Engineer: The target is a bacterial cytoplasmic protein, or possibly one domain of it: MSRTLREQLAVQVVIKEIQEAYRQRKLIKTGDCIDDMLRDSLFEADVEKVILNATSIEKVMPATSSRASSPKNTHYVIPGESTKCIKIFCKVCSNYHPETGEFMMWRLTSFCISK

The starting design is an 86-residue minibinder: SEIERARRILAPLISRFEKALFKHDLPEMHFAIREARKVFREYRRKAGKNAKPEDVEELRELVRLMKFLHRAYGGELTPEEEQDDN

Structure prediction before any mutation:
């Protein structure tokens, strides 16, 4: 399946935005993400490596959960490895205001060892 | 068609731009931007009044995204280059 040229460049914009949010301490971990990290003994250095080394987005999914704040919320799966080179499942979500539809924040929703 | 020709020329330029972006090679990114702008100008010249507004905007948006990424990685363009292409 071919991706439009616009979509190809837009992926790089999304990656840059997530990385910038991380550098500015604005990539907020959800409770589920913290639980993942505790369970799998993953630390901040692992998050830094995966996020700052990102060059692609493996999967893009709309948020369909009844708990999602907006139907515009989108999940991005970022391929990466821990500092010990263990494959990581990393998922980041763009959150939008339910009333205005304006962008609110980036959240790290999953960060765990892949199977 | 002229839009298909433009897309065909732009595809390897955008790939070249991405490789440069991954290496933080700002001069190479800038070169790819200049080449993409040439493709857009040539498209405008050849398609003329036959250009569909959505196709023009597609190509303009591609160049705009490349410029945005170049700036986001610390690059500087001339004031003329920062303006949207016609």
């Amino acid at each position: 399946m071919s991706r439009t040229l616009r979509e190809q460049l837009a992926v790089q914009v999304v990656i840059k935005e997530i990385q910038e949010a991380y550098r500015q301490r604005k990539l907020i971990k959800t409770g589920d993400c913290i639980d993942d990290m505790l369970r799998d003994s993953l630390f901040e250095a692992d998050v830094e490596k995966v996020i700052l080394n990102a060059t692609s987005i493996e999967k893009v999914m709309p948020a369909t959960s009844s708990r999602a704040s907006s139907p515009k919320n989108t999940h991005y799966v970022i391929p990466g490895e821990s500092t010990k080179c263990i494959k990581i499942f990393c998922k980041v979500c763009s959150n939008y205001h339910p009333e205005t539809g304006e962008f609110m924040m980036w959240r790290l929703t999953s960060f765990c060892i892949s199977k | 068609s002229e839009i298909e020709r433009a897309r065909r020329i732009l595809a390897p330029l955008i790939s070249r731009f991405e490789k440069a972006l991954f290496k933080h090679d700002l001069p190479e990114m800038h070169f790819a931007i200049r080449e993409a702008r040439k493709v857009f100008r040539e498209y405008r010249r050849k398609a003329g009044k036959n250009a569909k507004p959505e196709d023009v905007e597609e190509l303009r948006e591609l160049v705009r995204l490349m410029k945005f990424l170049h700036r986001a990685y610390g690059g500087e363009l001339t004031p003329e280059e920062e303006q949207d292409d016609n």

Where do they meet?

Analyst: Binder helices 1 and 3 lie against a helical stretch of the target. Binder Ile14, Phe17, Leu65 and Met66 surround target Leu9, while neighbouring side chains reach target Leu5, Arg6, Gln8, Gln12, Val13, Lys16 and the loop residue Thr55. All structures and effects of edits here come from computed predictions, not measurements.

Engineer: Each round edits the binder and is compared with the best design so far, the reference. What does Leu62Asn do?

Analyst: It ranks far worse. Leu62, on helix 3, rests against target Leu5 and Arg6. The variant cannot be placed reliably, so its contacts are unknown, but a polar amide probably suits this greasy patch poorly.

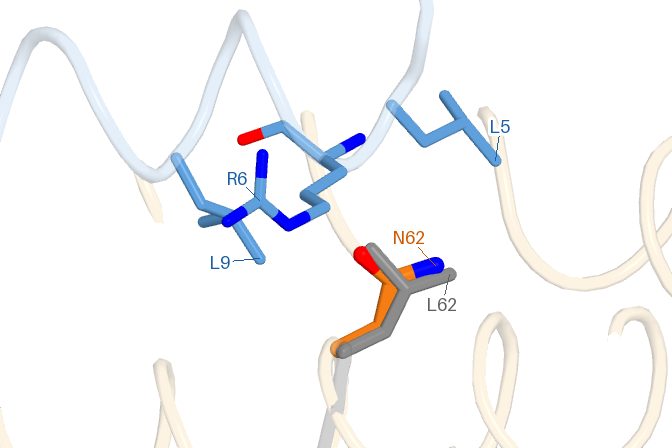
Leu62Asn laid onto the reference pose, with the old side chain gray, the new one orange, and target Leu5, Arg6 and Leu9 blue. In every panel, a dashed line is a polar contact in that particular model; the text follows the consensus of the predictions, so the two can differ.

Engineer: And Leu65Phe, a turn along that helix?

Analyst: The predicted effect is strongly negative. Leu65 contacts target Leu9, and with phenylalanine no trustworthy arrangement emerges. The ring may be too bulky for the space between the helices. The start remains the reference.

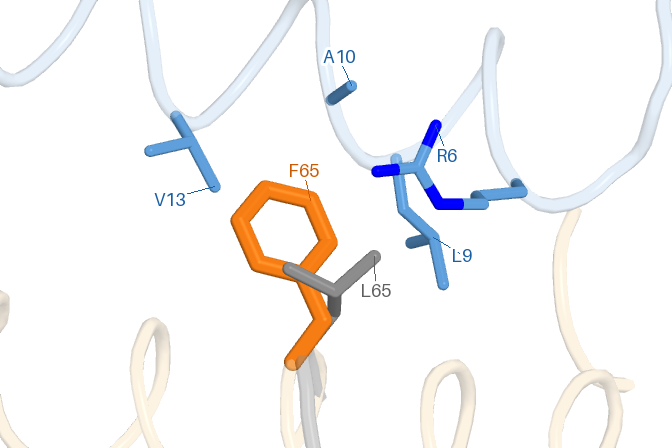
Leu65Phe laid onto the reference pose, beside target Arg6, Leu9, Ala10 and Val13.

Engineer: What about Phe22Tyr, on helix 1?

Analyst: It ranks about the same. Both rings touch target Gln12 and Thr55, and tyrosine adds hydrogen bonds to Gln12 and the Thr55 backbone. These may only repay the cost of taking its hydroxyl out of water. Phe22 stays.

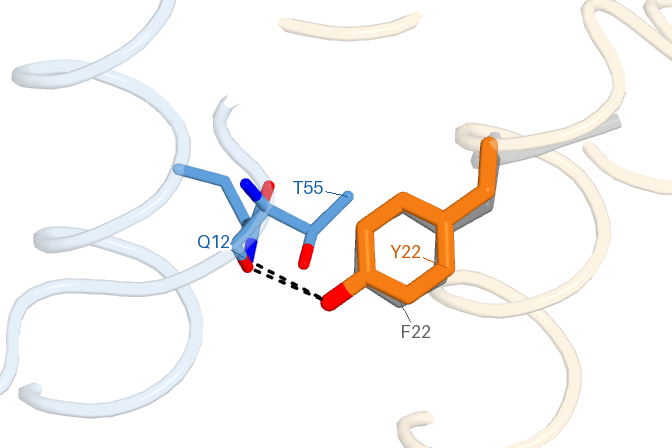
Phe22Tyr with target Gln12 and Thr55.

Engineer: How does Glu61Asp fare?

Analyst: It is predicted to be tolerated, with no gain, and is not kept. Glu61, on helix 3, leans on target Arg6, whereas the shorter aspartate forms a salt bridge with it. Such pairs often add little where water competes for the charges.

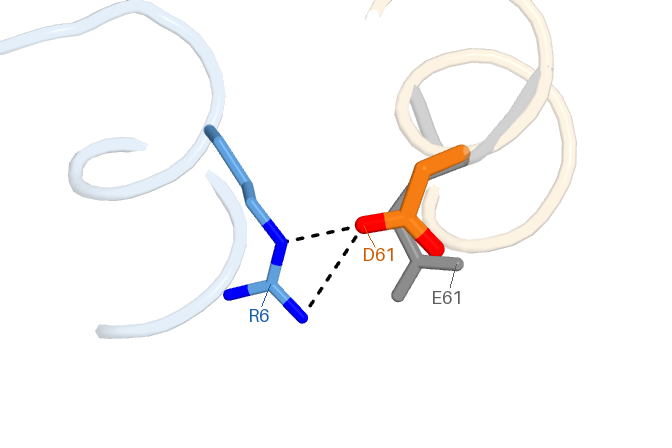
Glu61Asp with target Arg6.

Engineer: What happens with Glu18Ile, on helix 1?

Analyst: It comes out ahead in the prediction and becomes the reference. Glutamate touches target Gln8 and Gln12, hydrogen bonding to Gln8. Isoleucine gives up that bond, keeps both neighbours and also reaches target Leu9. Nonpolar packing seems worth more here than the hydrogen bond.

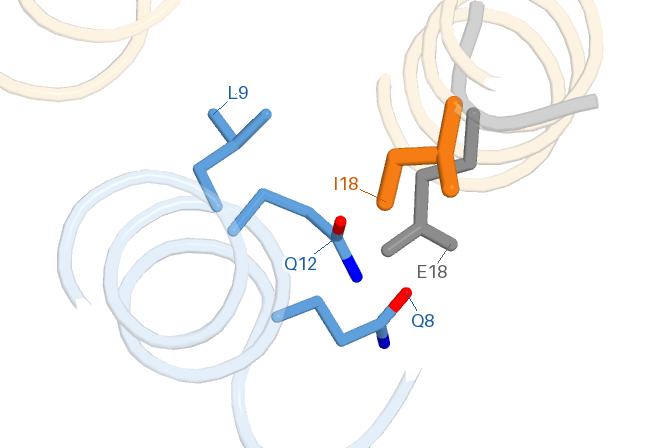
Glu18Ile with target Gln8, Leu9 and Gln12.

Engineer: And Phe22Tyr now that Ile18 is present?

Analyst: The ranking is essentially unchanged. Tyrosine stays against target Thr55 and hydrogen bonds to its backbone, but loses phenylalanine's contact with target Gln12. The trade appears even, so Phe22 remains.

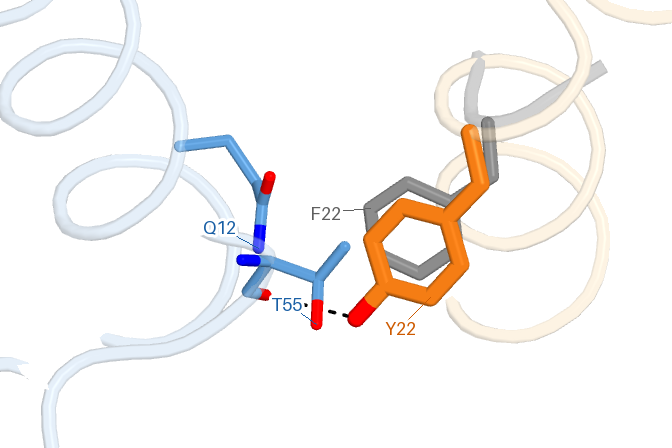
Phe22Tyr in the Ile18 design, with target Gln12 and Thr55.

Engineer: What does Ile18Arg do?

Analyst: It is expected to hurt. Isoleucine sits against target Gln8, Leu9 and Gln12, while arginine only grazes Gln8, Gln12 and Thr55. A long, flexible, charged side chain probably fills this spot less well. The reference keeps Ile18.

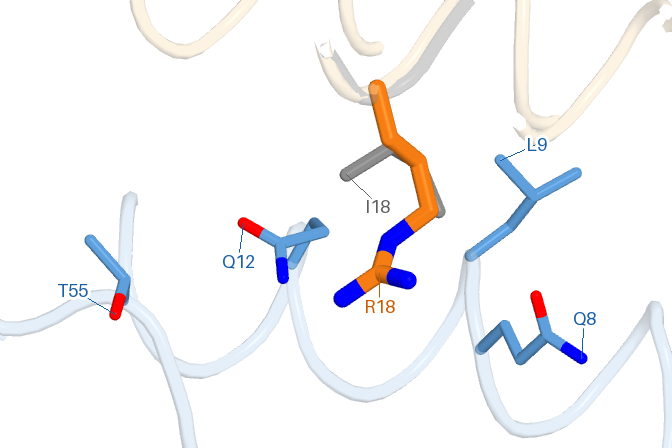
Ile18Arg with target Gln8, Leu9, Gln12 and Thr55.

Engineer: How about Leu62Met?

Analyst: It comes out level and is not adopted. Methionine retains target Leu5 and Arg6 and adds Leu9. Elsewhere, binder Ala11 meets target Leu5 and binder Leu65 meets target Ala10, while binder Ile18 loses target Leu9. Another hydrophobic side chain apparently serves where asparagine does not.

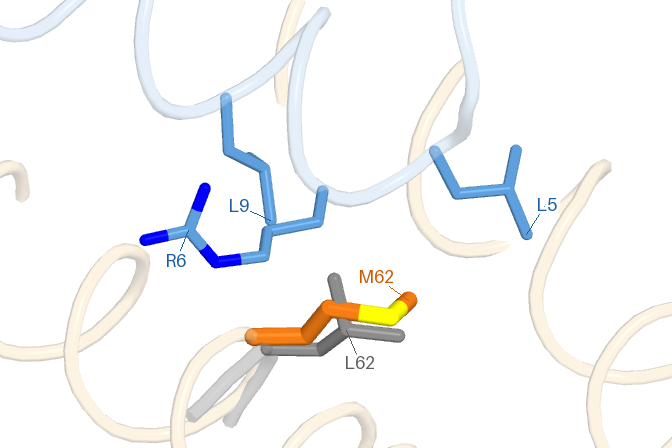
Leu62Met with target Leu5, Arg6 and Leu9.

Engineer: And Arg7Glu, early in helix 1?

Analyst: The predicted effect is neutral. Arginine only brushes target Leu5. Glutamate contacts target Met1 and Ser2, hydrogen bonding to the serine's side chain and backbone. Binder Glu58 also gains contact with target Ser2 and a salt bridge to target Arg6. Chain ends are often mobile, which may limit the value of holding one. Arg7 stays.

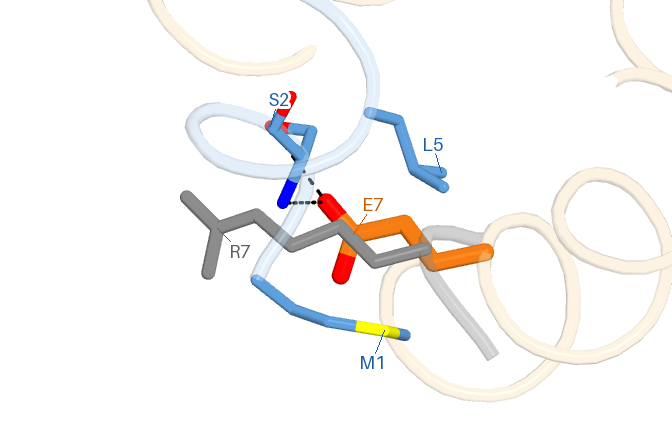
Arg7Glu with target Met1, Ser2 and Leu5.

Engineer: What comes of Phe68Lys, on helix 3?

Analyst: It ranks better and is carried forward with Ile18. Phenylalanine lies against target Val13, while lysine makes only glancing contact with Val13 and Glu17. A positive charge near that target glutamate may be favorable, though such light contacts do not settle the reason.

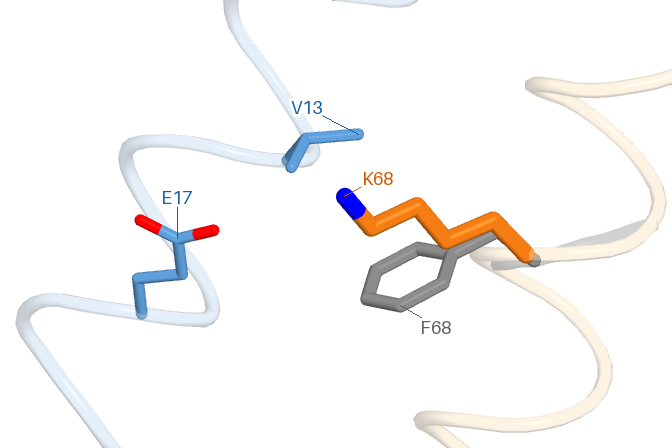
Phe68Lys with target Val13 and Glu17.

Engineer: What if Ile18Glu restores the starting residue?

Analyst: That comes out behind, so Ile18 is retained. Glutamate recovers its hydrogen bond to target Gln8 but lacks isoleucine's contacts with target Leu9 and Gln12. The preference for nonpolar packing seems to hold with Lys68 present.

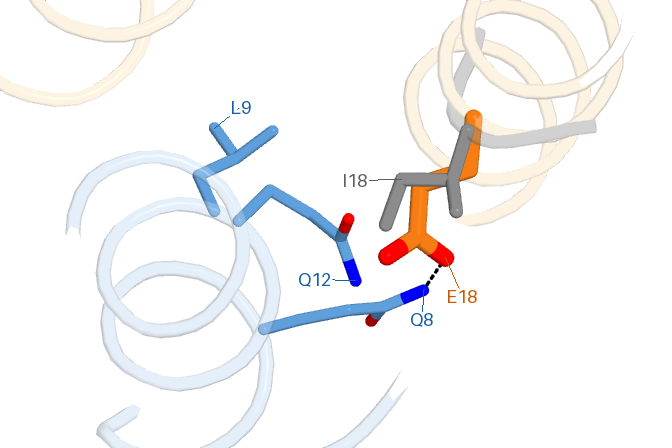
Ile18Glu with target Gln8, Leu9 and Gln12.

Engineer: And Ala72Glu, further along helix 3?

Analyst: It is predicted to be damaging and is dropped. Alanine touches target Lys16, but glutamate finds no lasting partner despite its complementary charge. Binder Phe22 shifts from target Thr55 to Lys16, binder His24 hydrogen bonds to that lysine, and binder Leu10 meets target Leu5. Meanwhile binder Ile14 and Ile18 lose target Leu9 and Gln8, respectively. The larger side chain may disturb how the binder sits.

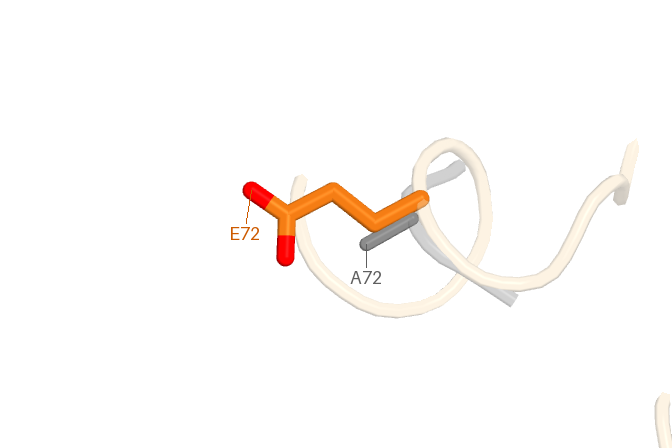
Ala72Glu with the old binder laid onto the new pose and no target residue near enough to draw.

Engineer: How does Leu62Ile compare?

Analyst: The predicted effect is positive, and Ile62 joins the reference. Leucine at this stage touches target Leu5, Arg6 and Leu9, and isoleucine keeps Arg6 and Leu9. Binder Leu65 gains target Ala10, while binder Ile18 loses target Leu9. Branching nearer the backbone may improve the fit while preserving hydrophobicity, though the contacts alone do not explain the gain.

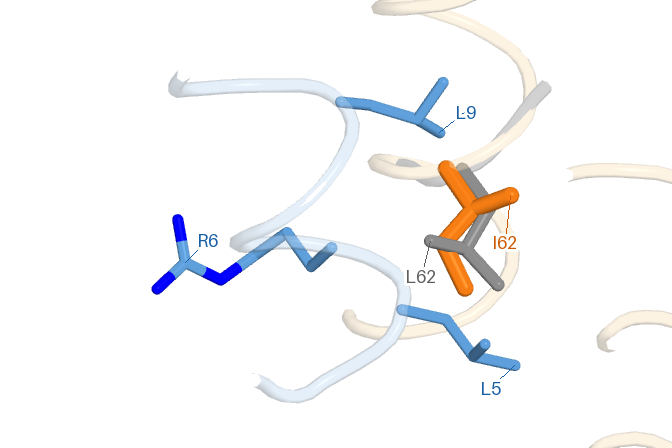
Leu62Ile with target Leu5, Arg6 and Leu9.

Engineer: What about Leu65Gln?

Analyst: It falls far behind in the prediction. Leucine covers target Leu9 and Ala10, and glutamine keeps only Leu9. Binder Ile18 and Lys68 lose target Gln8 and Val13, respectively, although binder Arg7 gains target Leu5. Burying an amide is probably costly, and the phenylalanine round suggests that shape matters too. Leu65 stays.

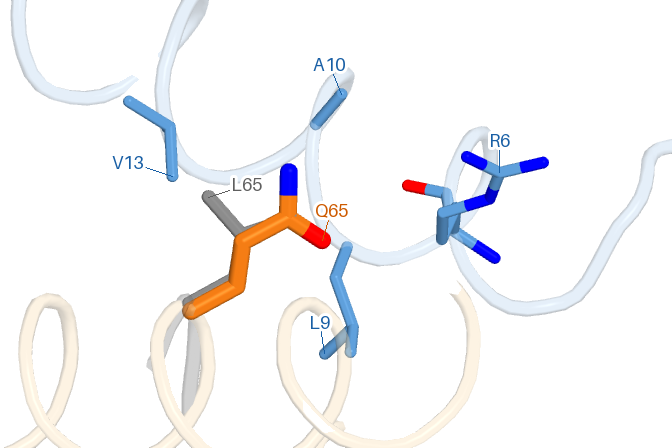
Leu65Gln with target Arg6, Leu9, Ala10 and Val13.

Engineer: And Ile18Ser?

Analyst: It ranks far worse, leaving the reference as it is. Isoleucine here lies against target Gln8 and Gln12, while serine holds no consistent contact. It is probably too short and polar to supply even the partial contact that glutamate or arginine offers.

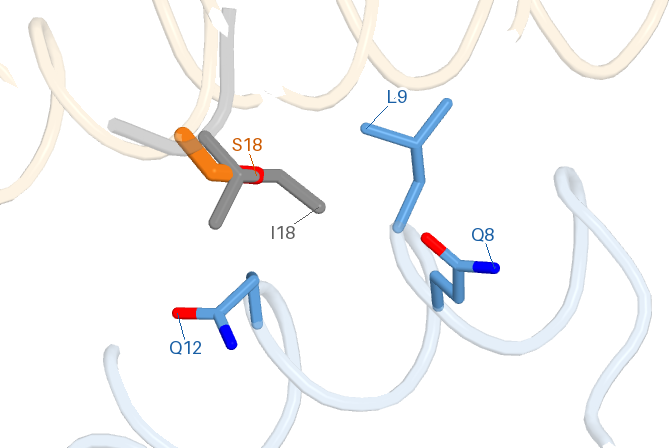
Ile18Ser with target Gln8, Leu9 and Gln12.

Engineer: What does Thr78Ser change?

Analyst: It is predicted to be tolerated, without benefit. The position is in a binder loop, and neither side chain stays in contact with the target, which likely explains the indifference. Thr78 is kept.

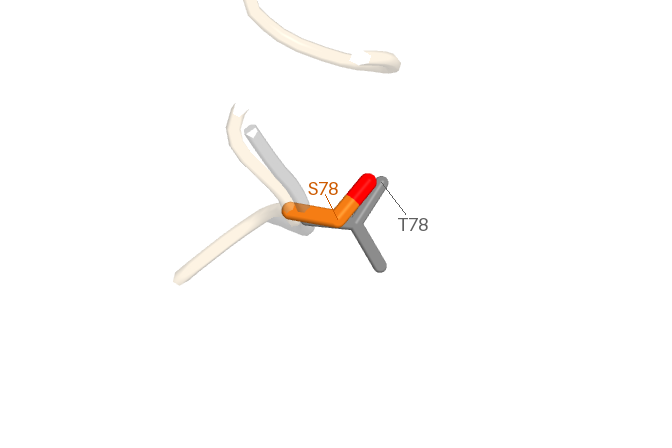
Thr78Ser, with no target residue near enough to draw.

Engineer: How does Leu69Gly, on helix 3, fare?

Analyst: It is expected to hurt badly and is not kept. Leucine spans target Gln12 and Val13, whereas glycine scarcely reaches Val13. Binder Ile62 and Met66 lose target Leu9, and binder Phe22 loses target Thr55. New contacts from binder Ile18 to target Leu9, and from binder Leu21 to target Gln12 and Lys16, do not compensate. Glycine probably leaves a cavity and may loosen the helix.

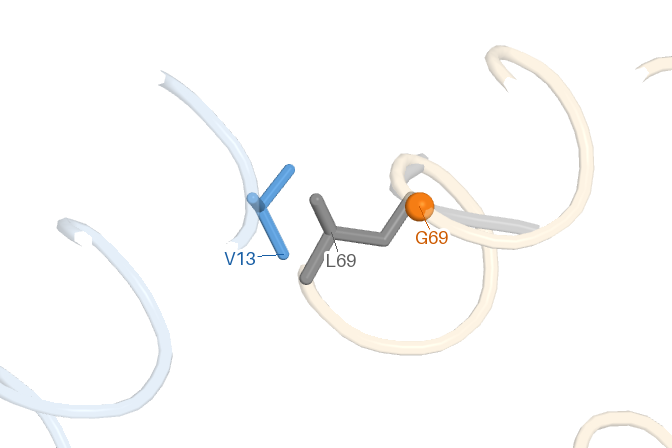
Leu69Gly with the old binder laid onto the new pose, beside target Val13.

Engineer: Which design is best overall?

Analyst: The one carrying Glu18Ile, Leu62Ile and Phe68Lys: SEIERARRILAPLISRFIKALFKHDLPEMHFAIREARKVFREYRRKAGKNAKPEDVEELREIVRLMKKLHRAYGGELTPEEEQDDN

It ranks far better than the start, and its interface is predicted with confidence. In this model, binder Lys68 rests on target Val13 and forms a salt bridge with target Glu17.

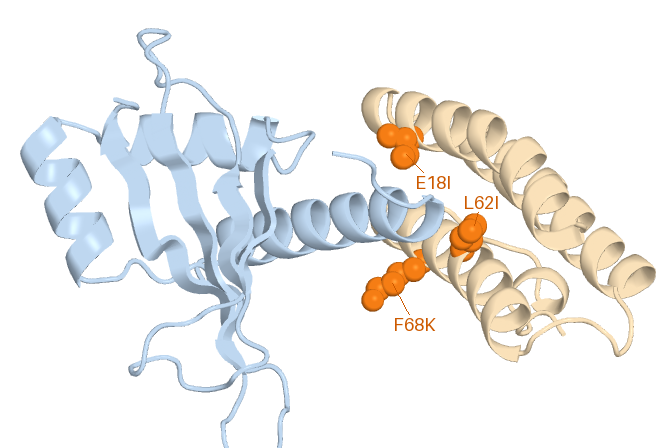
The final complex, with the target pale blue, the binder pale orange and side chains that differ from the start as orange spheres.

Engineer: So what does this target want from a binder?

Analyst: The predictions favor a well-fitted hydrophobic face around target Leu9, built from binder Ile14, Phe17, Ile62, Leu65 and Met66 and extended by Leu69 over target Gln12 and Val13. Positions 14, 17 and 66 are unedited, so their roles rest on modelled contacts alone. Binder position 62 does best with isoleucine, ahead of leucine and methionine, while leucine leads the residues tried at 65 and 69. Position 18 favors isoleucine, even though its target partners are the polar Gln8 and Gln12.

Toward the edge, the predictions favor lysine at binder 68, near target Glu17, and the small alanine at 72, beside target Lys16. Either phenylalanine or tyrosine serves at 22. They argue against polar or charged residues at 18, amides at 62 or 65, a bulky ring at 65, glycine at 69 and glutamate at 72. Extra hydrogen bonds or salt bridges from binder positions 7, 22 and 61 bring no predicted advantage.